# Antibody Fv edits against a fungal BolA-like protein

The target was a BolA-like protein from fungi, possibly a single domain of the full protein. Its binding site spanned a helical face, adjoining strands and nearby loops.

Target sequence: MFRTALRPPGRRWLSVAMDSYEQKIFDKLQAQFEPTKLEVKDVSGGCGSMFAILVESNKFKGIPMIKQHRLVNEVLKDDIAQWHGIQLRTKAA

Starting antibody Fv: VH: QVQLVQSGAEVKKPGASVKVSCKGSGYTFLDYIIHWVRQAPGQRLEWIGEIMVTLGAKKYNQKFKGRVTLTVDISASTAYMELSSLRSEDTAVYYCARRDSRNIHNLGMDIWGQGTLVTVSS VL: DVVMTQSPLSLPVTPGEPASISCRSSQSLLHSNGISLLNWYLQKPGQSPQLLIYGASNRASGVPDRFSGSGSGTDFTLKISRVEAEDVGVYYCMQMLPLSRTFGQGTKVEIK

Co-folded model of the target and the binder:
Amino acid sequence: MFRTALRPPGRRWLSVAMDSYEQKIFDKLQAQFEPTKLEVKDVSGGCGSMFAILVESNKFKGIPMIKQHRLVNEVLKDDIAQWHGIQLRTKAA
Amino acid sequence: QVQLVQSGAEVKKPGASVKVSCKGSGYTFLDYIIHWVRQAPGQRLEWIGEIMVTLGAKKYNQKFKGRVTLTVDISASTAYMELSSLRSEDTAVYYCARRDSRNIHNLGMDIWGQGTLVTVSS
Amino acid sequence: DVVMTQSPLSLPVTPGEPASISCRSSQSLLHSNGISLLNWYLQKPGQSPQLLIYGASNRASGVPDRFSGSGSGTDFTLKISRVEAEDVGVYYCMQMLPLSRTFGQGTKVEIK
């Protein structure tokens, strides 16, 4: 029964879950970076054209922030090509 | 003071390449996308492409794909546009302009370089 | 490609009079957040373009309030409530859809 899922309180049928494109981006980053913390949010109002992304990963240890950002771009290059921009934070775990 | 300063005018022969530089100062270069726009004599503005500085992500107008390369040198706060296989139709003023890469509500190019005249003649 | 069509292409004006410039897009520029992805630029004689309006209706920093933008989706208007001599130049609309960027033909505003 859908109404037994973990949903925001109130009368909505909709859950606060990532849409399919947000989930695609999340899955790419999860697979590549095995992060200790990962957040992906479409901040373009559902257009899929600007994302706020936080990636915390042990794979960033010893790597300057600029290089961490370039590694993210390598994973997401075809997606970012379709975006207006990105709000990216990366952190070594 | 925020500014973008471009390299000087160039005269080239058909078939050559040109590389125009665009140095940013007075702001955090990493937070921006650098657009490249040209204007042939008496013609409208024409978008060439853009590069997101921190990520190196690029977009190109399909008209120029295969002939244009956008790069950045972050340590020098400088973006570059290289156009190859030049033709007389490439004679134009080439501009760089910045746009905040993180602001969905303002997609304006708020600061422009002074322009670089590239003349292609045999 | 998204085609941007401006009218008129030439606009002679008398100082102190209003001016109005139309821009039409072959595709809707309306973003899901309610903002239209259209900017206006002015290129004064011998100068680089300068941003006037972003998001169809928002004045850029330092732009006088005699400039206003309106419209949504496919039809947009730039108005100058009282033209001044310093307003001469070519006005361009520009669409900012994610996959491409295109300018209108330009509207040359000049003192008659």

All structures and binding effects described here were predicted by computation, and none was measured. Antibody residues carry H: for the heavy chain or L: for the light chain, and target residues have no prefix. Numbering is sequential along each chain, not an antibody scheme.

At the start, CDR-H1 and CDR-H2 faced the helical residues Ile66, His69 and Asn73. CDR-H3 ran beside the strand carrying Ile86 and Gln87 and, with CDR-L3, flanked His84. CDR-L1 met the loop from Ser44 to Ser49. Each trial made one edit to the best design so far, called the parent sequence.

## Trial 1: H:Lys59 to Arg

Changing H:Lys59 to Arg in CDR-H2 ranked worse than the parent sequence, and lysine stayed. The lysine had rested against Ala81 and hydrogen-bonded to the backbone of Ala81 and Trp83. The variant could not be placed reliably on the target, so its contacts were unknown. Arginine preserved the charge, which suggests that its longer reach or broader tip suited this spot less well.

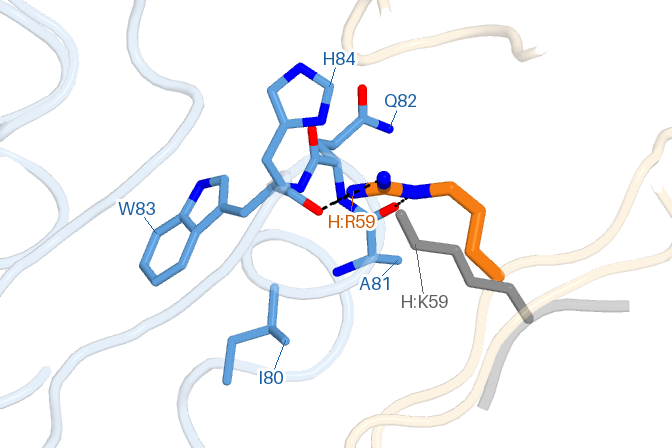
H:Lys59 to Arg beside Ala81 and Trp83, with the old side chain in gray, the new one in orange and target residues in blue. Throughout, dashed lines are the polar contacts of just the one model drawn; some don't hold up in repeat predictions, and the text doesn't count them.

## Trial 2: H:Arg102 to Ser

H:Arg102 to Ser, in CDR-H3, came out behind in the prediction and was dropped. The arginine had bonded to Gln87 through its own backbone, which serine could in principle also do. The long side chain may therefore have contributed something further, but no dependable model of the variant complex was available to show what.

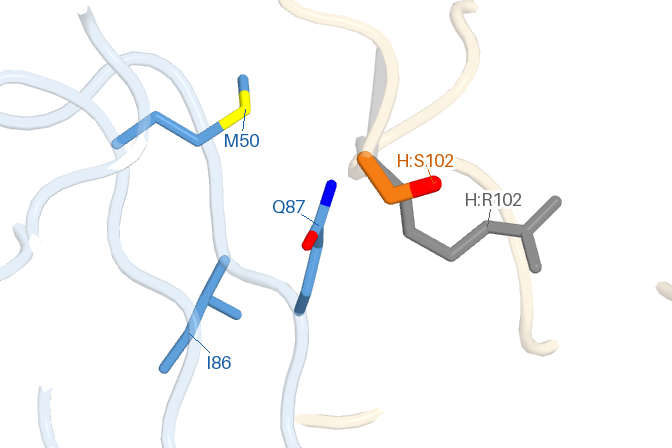
H:Arg102 to Ser, shown with Met50, Ile86 and Gln87.

## Trial 3: H:Leu55 to Gln

With H:Leu55 changed to Gln in CDR-H2, the design was predicted to bind more weakly, so leucine remained. It had lain against Asn73 and Ile86, bridging helix and strand, while its backbone bonded to Asn73. The variant's binding geometry was uncertain. A polar amide was plausibly a poor substitute next to the hydrophobic Ile86.

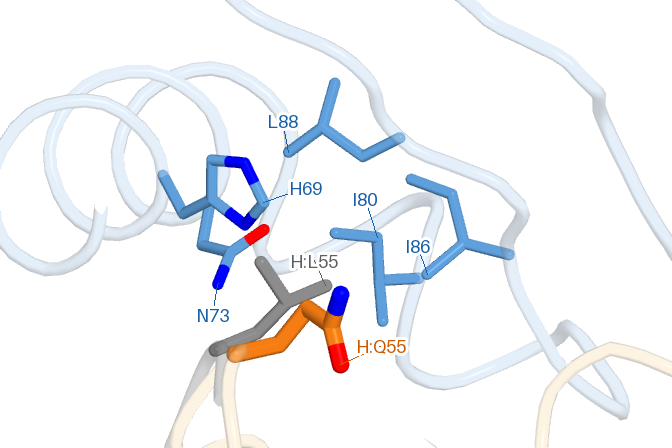
H:Leu55 to Gln among His69, Asn73, Ile80 and Ile86.

## Trial 4: L:Met96 to Asn

L:Met96 to Asn, in CDR-L3, ranked far better and entered the parent sequence. Both side chains only grazed His84. Elsewhere, H:Arg102 settled against Gln87, L:His31 left Ser44, and L:Ser32 lost its hydrogen bonds to the backbone of Ser44 and Gly45. These shifts did not readily explain so large a gain. The smaller, polar residue may have acted indirectly, by changing how the neighbouring loops sat.

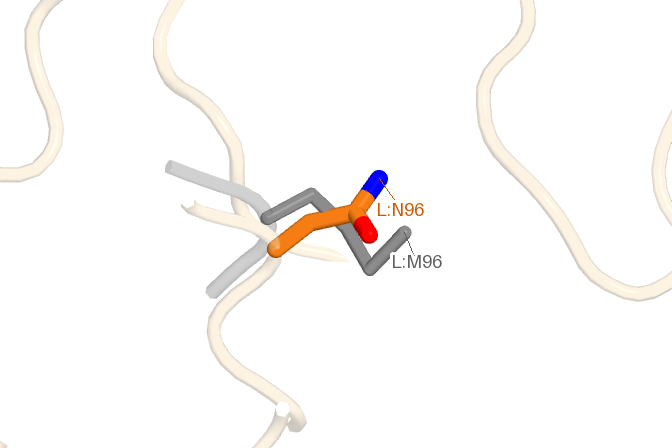
L:Met96 to Asn, with no target residue near enough to be drawn.

## Trial 5: H:Ile104 to Pro

The CDR-H3 edit H:Ile104 to Pro came out far ahead in the prediction and was carried forward. Isoleucine had touched Ser44, Met50 and His84, whereas proline kept only Met50, and L:Leu99 picked up contact with Gln82. Since the footprint at this position shrank, shape offers a likelier explanation than contact area. Proline restricts the backbone and may have held the loop in a conformation suited to the site.

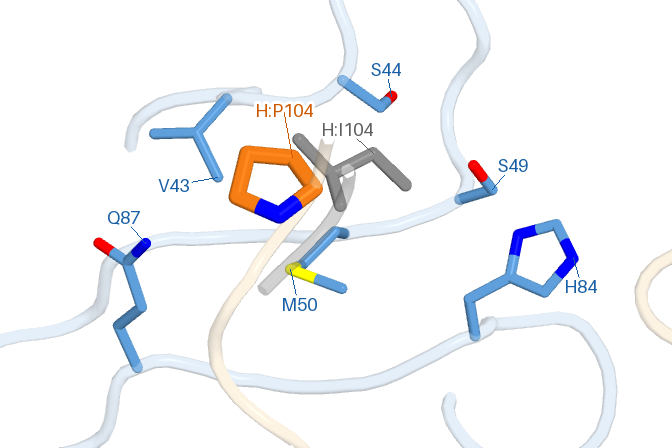
H:Ile104 to Pro near Ser44, Met50 and His84.

## Trial 6: L:His31 to Asp

L:His31 to Asp, in CDR-L1, ranked worse and was not kept. Either residue lay against Cys47, but the variant lost contacts that the parent sequence by then made with His84: packing by L:Leu37 and a hydrogen bond from the L:Asn96 backbone. The shorter, negatively charged side chain may have disturbed the light chain's fit around His84.

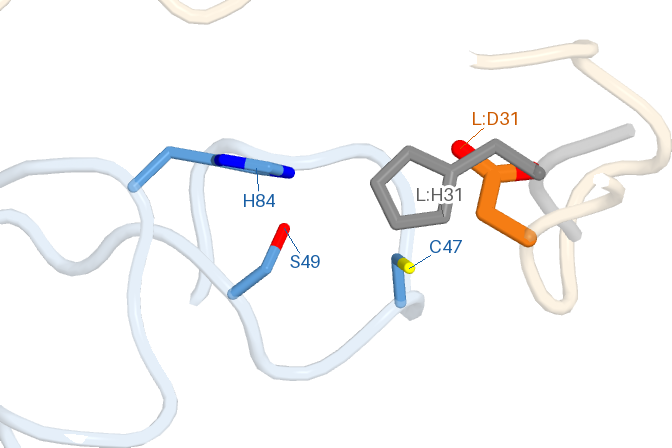
L:His31 to Asp, shown with Cys47, Ser49 and His84.

## Trial 7: H:Pro104 to Met

Changing H:Pro104 to Met gave a design predicted to bind more weakly, and proline stayed. Methionine reached Ser44, Met50 and His84, as isoleucine had, and L:Ser32 gained contact with Cys47. However, the L:Asn96 backbone bond to His84 disappeared, as did the contact of L:Leu99 with Gln82. Both larger residues thus touched more of the target yet trailed proline, consistent with a preference for a compact, constrained residue.

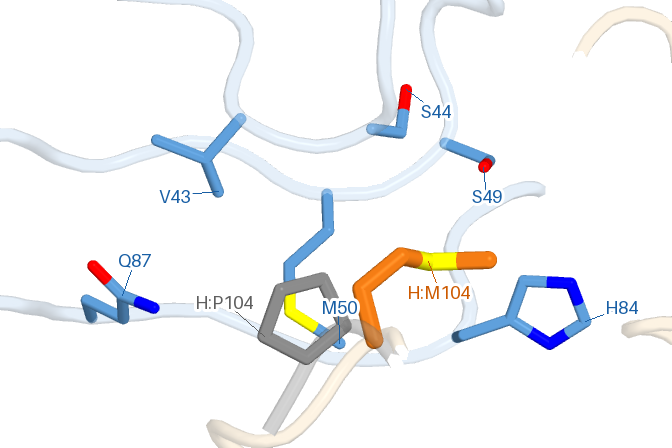
H:Pro104 to Met near Ser44, Met50 and His84.

## Trial 8: H:Thr54 to Ile

With H:Thr54 changed to Ile in CDR-H2, the design was predicted to bind more tightly and became the parent sequence. Threonine had hydrogen-bonded to His69 and, through its backbone, to Arg70. Isoleucine instead leaned on His69. A hydroxyl must give up water to form an interface bond, so covering the histidine ring with a nonpolar group may have been worth more.

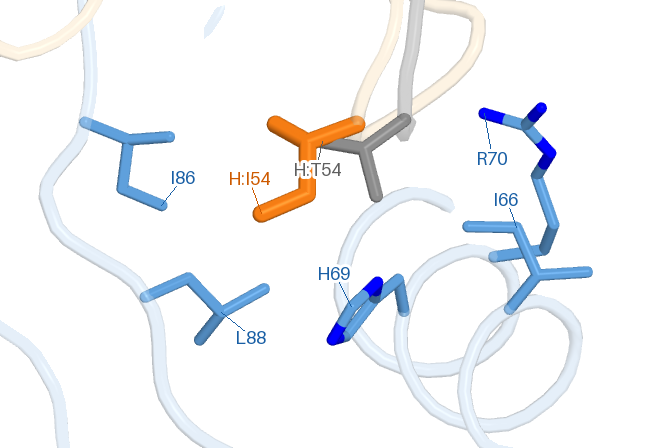
H:Thr54 to Ile beside Ile66, His69 and Arg70.

## Trial 9: L:Leu37 to His

L:Leu37 to His, in CDR-L1, came out about level in the prediction, leaving the parent sequence unchanged. Histidine sat against His84 as leucine had. The contact apparently tolerated a polar ring without benefiting from it.

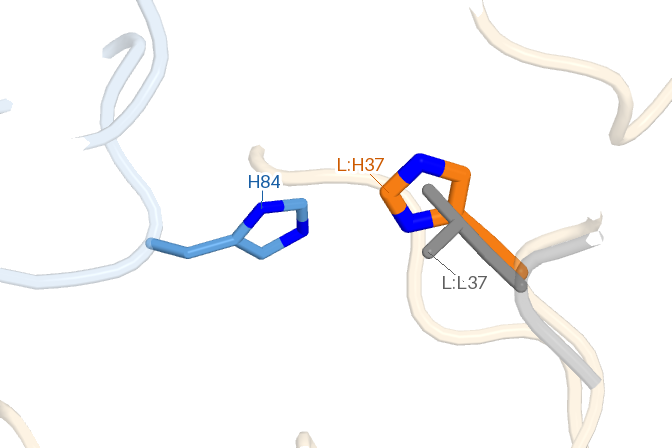
L:Leu37 to His next to the target's His84.

## Trial 10: H:Gly56 to Ala

H:Gly56 to Ala, in CDR-H2, ranked about the same and was not adopted. Glycine had only skimmed Arg70 and Asn73. Alanine made fuller contact with Arg70, and H:Pro104 reached Val43, but the backbones of H:Val53 and H:Leu55 lost their hydrogen bonds to Arg70. The gains and losses may have cancelled.

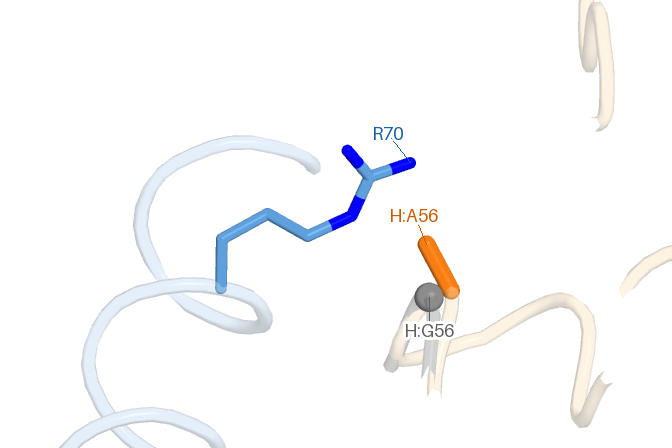
H:Gly56 to Ala beside Arg70.

## Trial 11: L:Leu37 to Met

Changing L:Leu37 to Met left predicted binding essentially unchanged, and leucine was retained. Methionine also rested on His84. With leucine, histidine and methionine performing alike, this position seemed to accept varied side chains of moderate bulk.

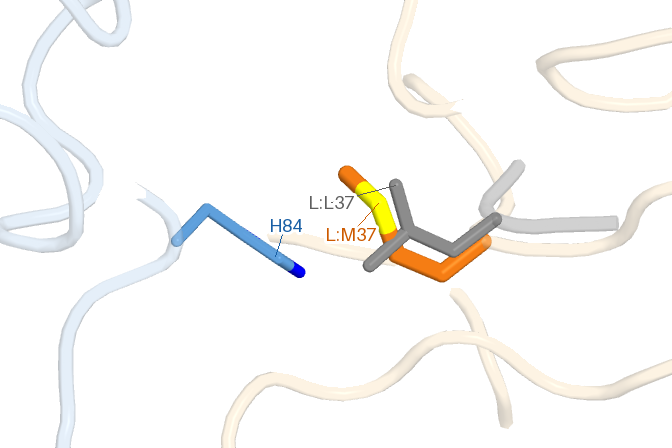
L:Leu37 to Met next to His84.

## Trial 12: L:Pro98 to Ala

L:Pro98 to Ala, in CDR-L3, came out behind in the prediction and was discarded. Proline had pressed against His84, while alanine found no lasting contact with the target. L:Leu37 also lost His84, and H:Lys59 lost its bond to the Ala81 backbone, although H:Pro104 gained Val43. The ring probably supplied both a contact surface and a loop shape that supported its neighbours.

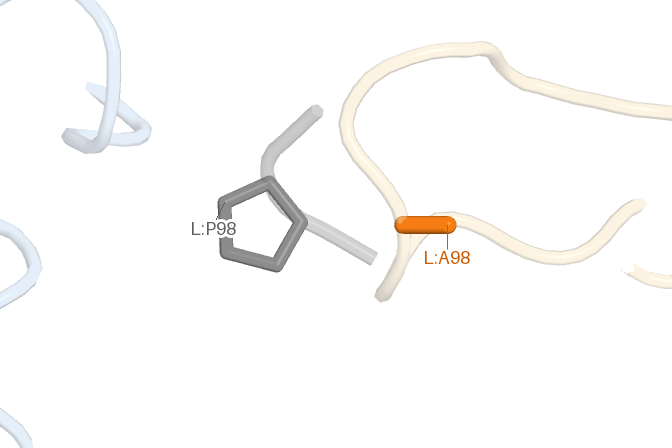
L:Pro98 to Ala, with the old binder laid onto the new pose and no target residue close enough to be drawn.

## Trial 13: H:Leu30 to Ile

The CDR-H1 edit H:Leu30 to Ile ranked roughly level with the parent sequence and was set aside. Leucine had contacted Ile66, whereas isoleucine merely brushed His69. That particular contact with Ile66 therefore appeared to contribute little.

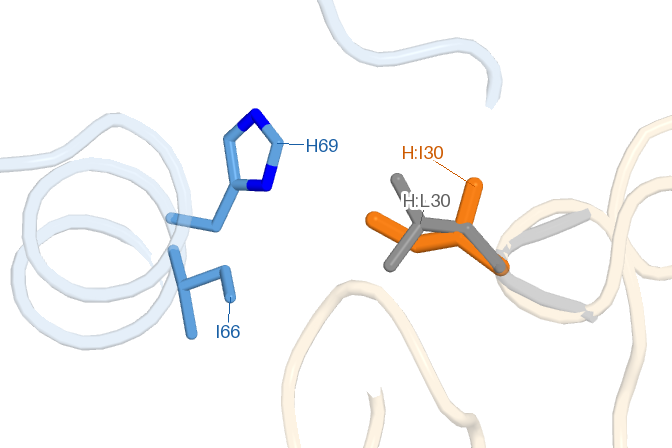
H:Leu30 to Ile near Ile66 and His69.

## Trial 14: L:Leu99 to Tyr

L:Leu99 to Tyr, in CDR-L3, made no clear difference to the prediction, so leucine stayed. In this comparison both residues sat at the fringe of Ala81 and Gln82. L:Pro98 gained contact with Trp83, but the aromatic ring itself found no firm partner, which may explain the even result.

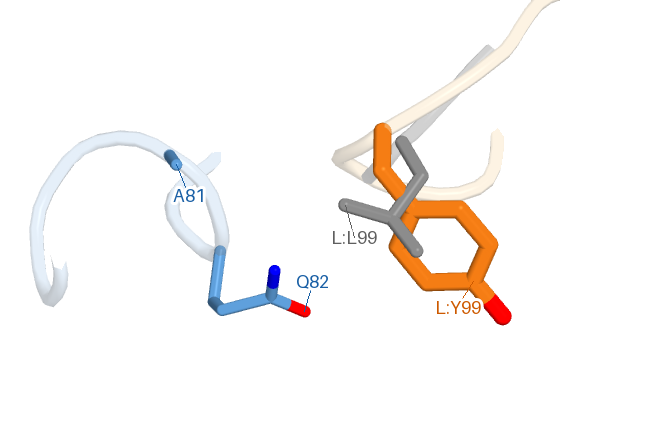
L:Leu99 to Tyr, shown with Ala81 and Gln82.

## Trial 15: H:Lys59 to Gln

H:Lys59 to Gln ranked far worse and was rejected. Glutamine still lay against Ala81 but made none of lysine's hydrogen bonds to the backbone of Ala81 and Trp83. The H:Leu55 backbone bond to Asn73 was lost too. Lysine's charged amine probably suited the carbonyl oxygens at the end of this helical stretch. As arginine had also fallen behind, geometry seemed to matter alongside charge.

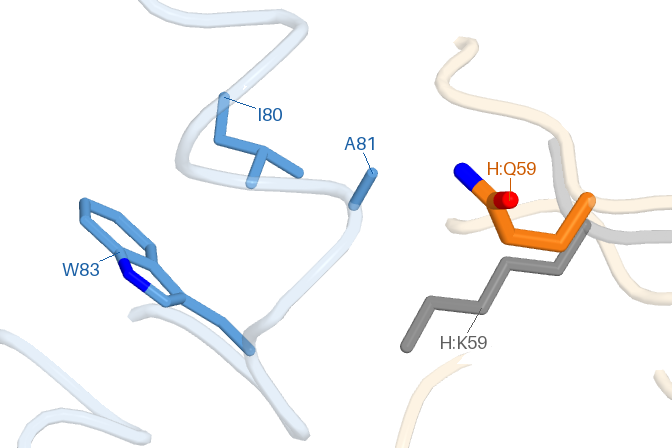
H:Lys59 to Gln beside Ile80, Ala81 and Trp83.

## The resulting design

The best design combined L:Met96 to Asn, H:Ile104 to Pro and H:Thr54 to Ile. It ranked far better than the start, and its interface was predicted with confidence.

Final sequence: VH: QVQLVQSGAEVKKPGASVKVSCKGSGYTFLDYIIHWVRQAPGQRLEWIGEIMVILGAKKYNQKFKGRVTLTVDISASTAYMELSSLRSEDTAVYYCARRDSRNPHNLGMDIWGQGTLVTVSS VL: DVVMTQSPLSLPVTPGEPASISCRSSQSLLHSNGISLLNWYLQKPGQSPQLLIYGASNRASGVPDRFSGSGSGTDFTLKISRVEAEDVGVYYCMQNLPLSRTFGQGTKVEIK

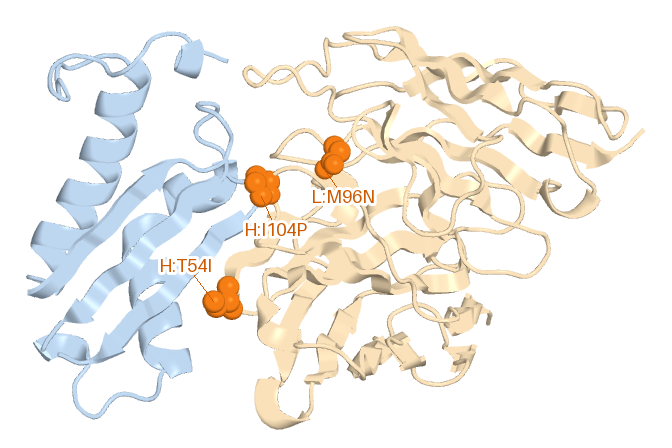
The whole final complex, with the target in pale blue, the binder in pale orange and side chains that differ from the start as orange spheres.

## What this target wants from a binder

Along the helical face, the predictions favored hydrophobic side chains in CDR-H2: H:Ile54 on His69, and H:Leu55 among His69, Asn73, Ile80 and Ile86. Beside them, they favored H:Lys59 bonding to the backbone of Ala81 and Trp83.

In CDR-H3, the preferred model had backbone bonds from H:Ser101 to Ile86 and from H:Arg102 to Gln87, with compact H:Pro104 on Met50. His84 was a hub, met by H:Arg99, H:Leu107, L:Leu37, L:Pro98 and the backbone of L:Asn96, where small, polar asparagine was much preferred to methionine. H:Arg99, H:Ser101 and H:Leu107 were never varied, so their roles rested on modelled contacts alone.

The substitutions tried at H:Leu30, H:Gly56, L:Leu37 and L:Leu99 were tolerated without gain. The predictions argued against Arg or Gln in place of H:Lys59, a polar amide at H:Leu55, Asp at L:His31, and shortening H:Arg102 or L:Pro98. They also favored keeping H:Pro104 over larger hydrophobic residues, even though those touched more of the target.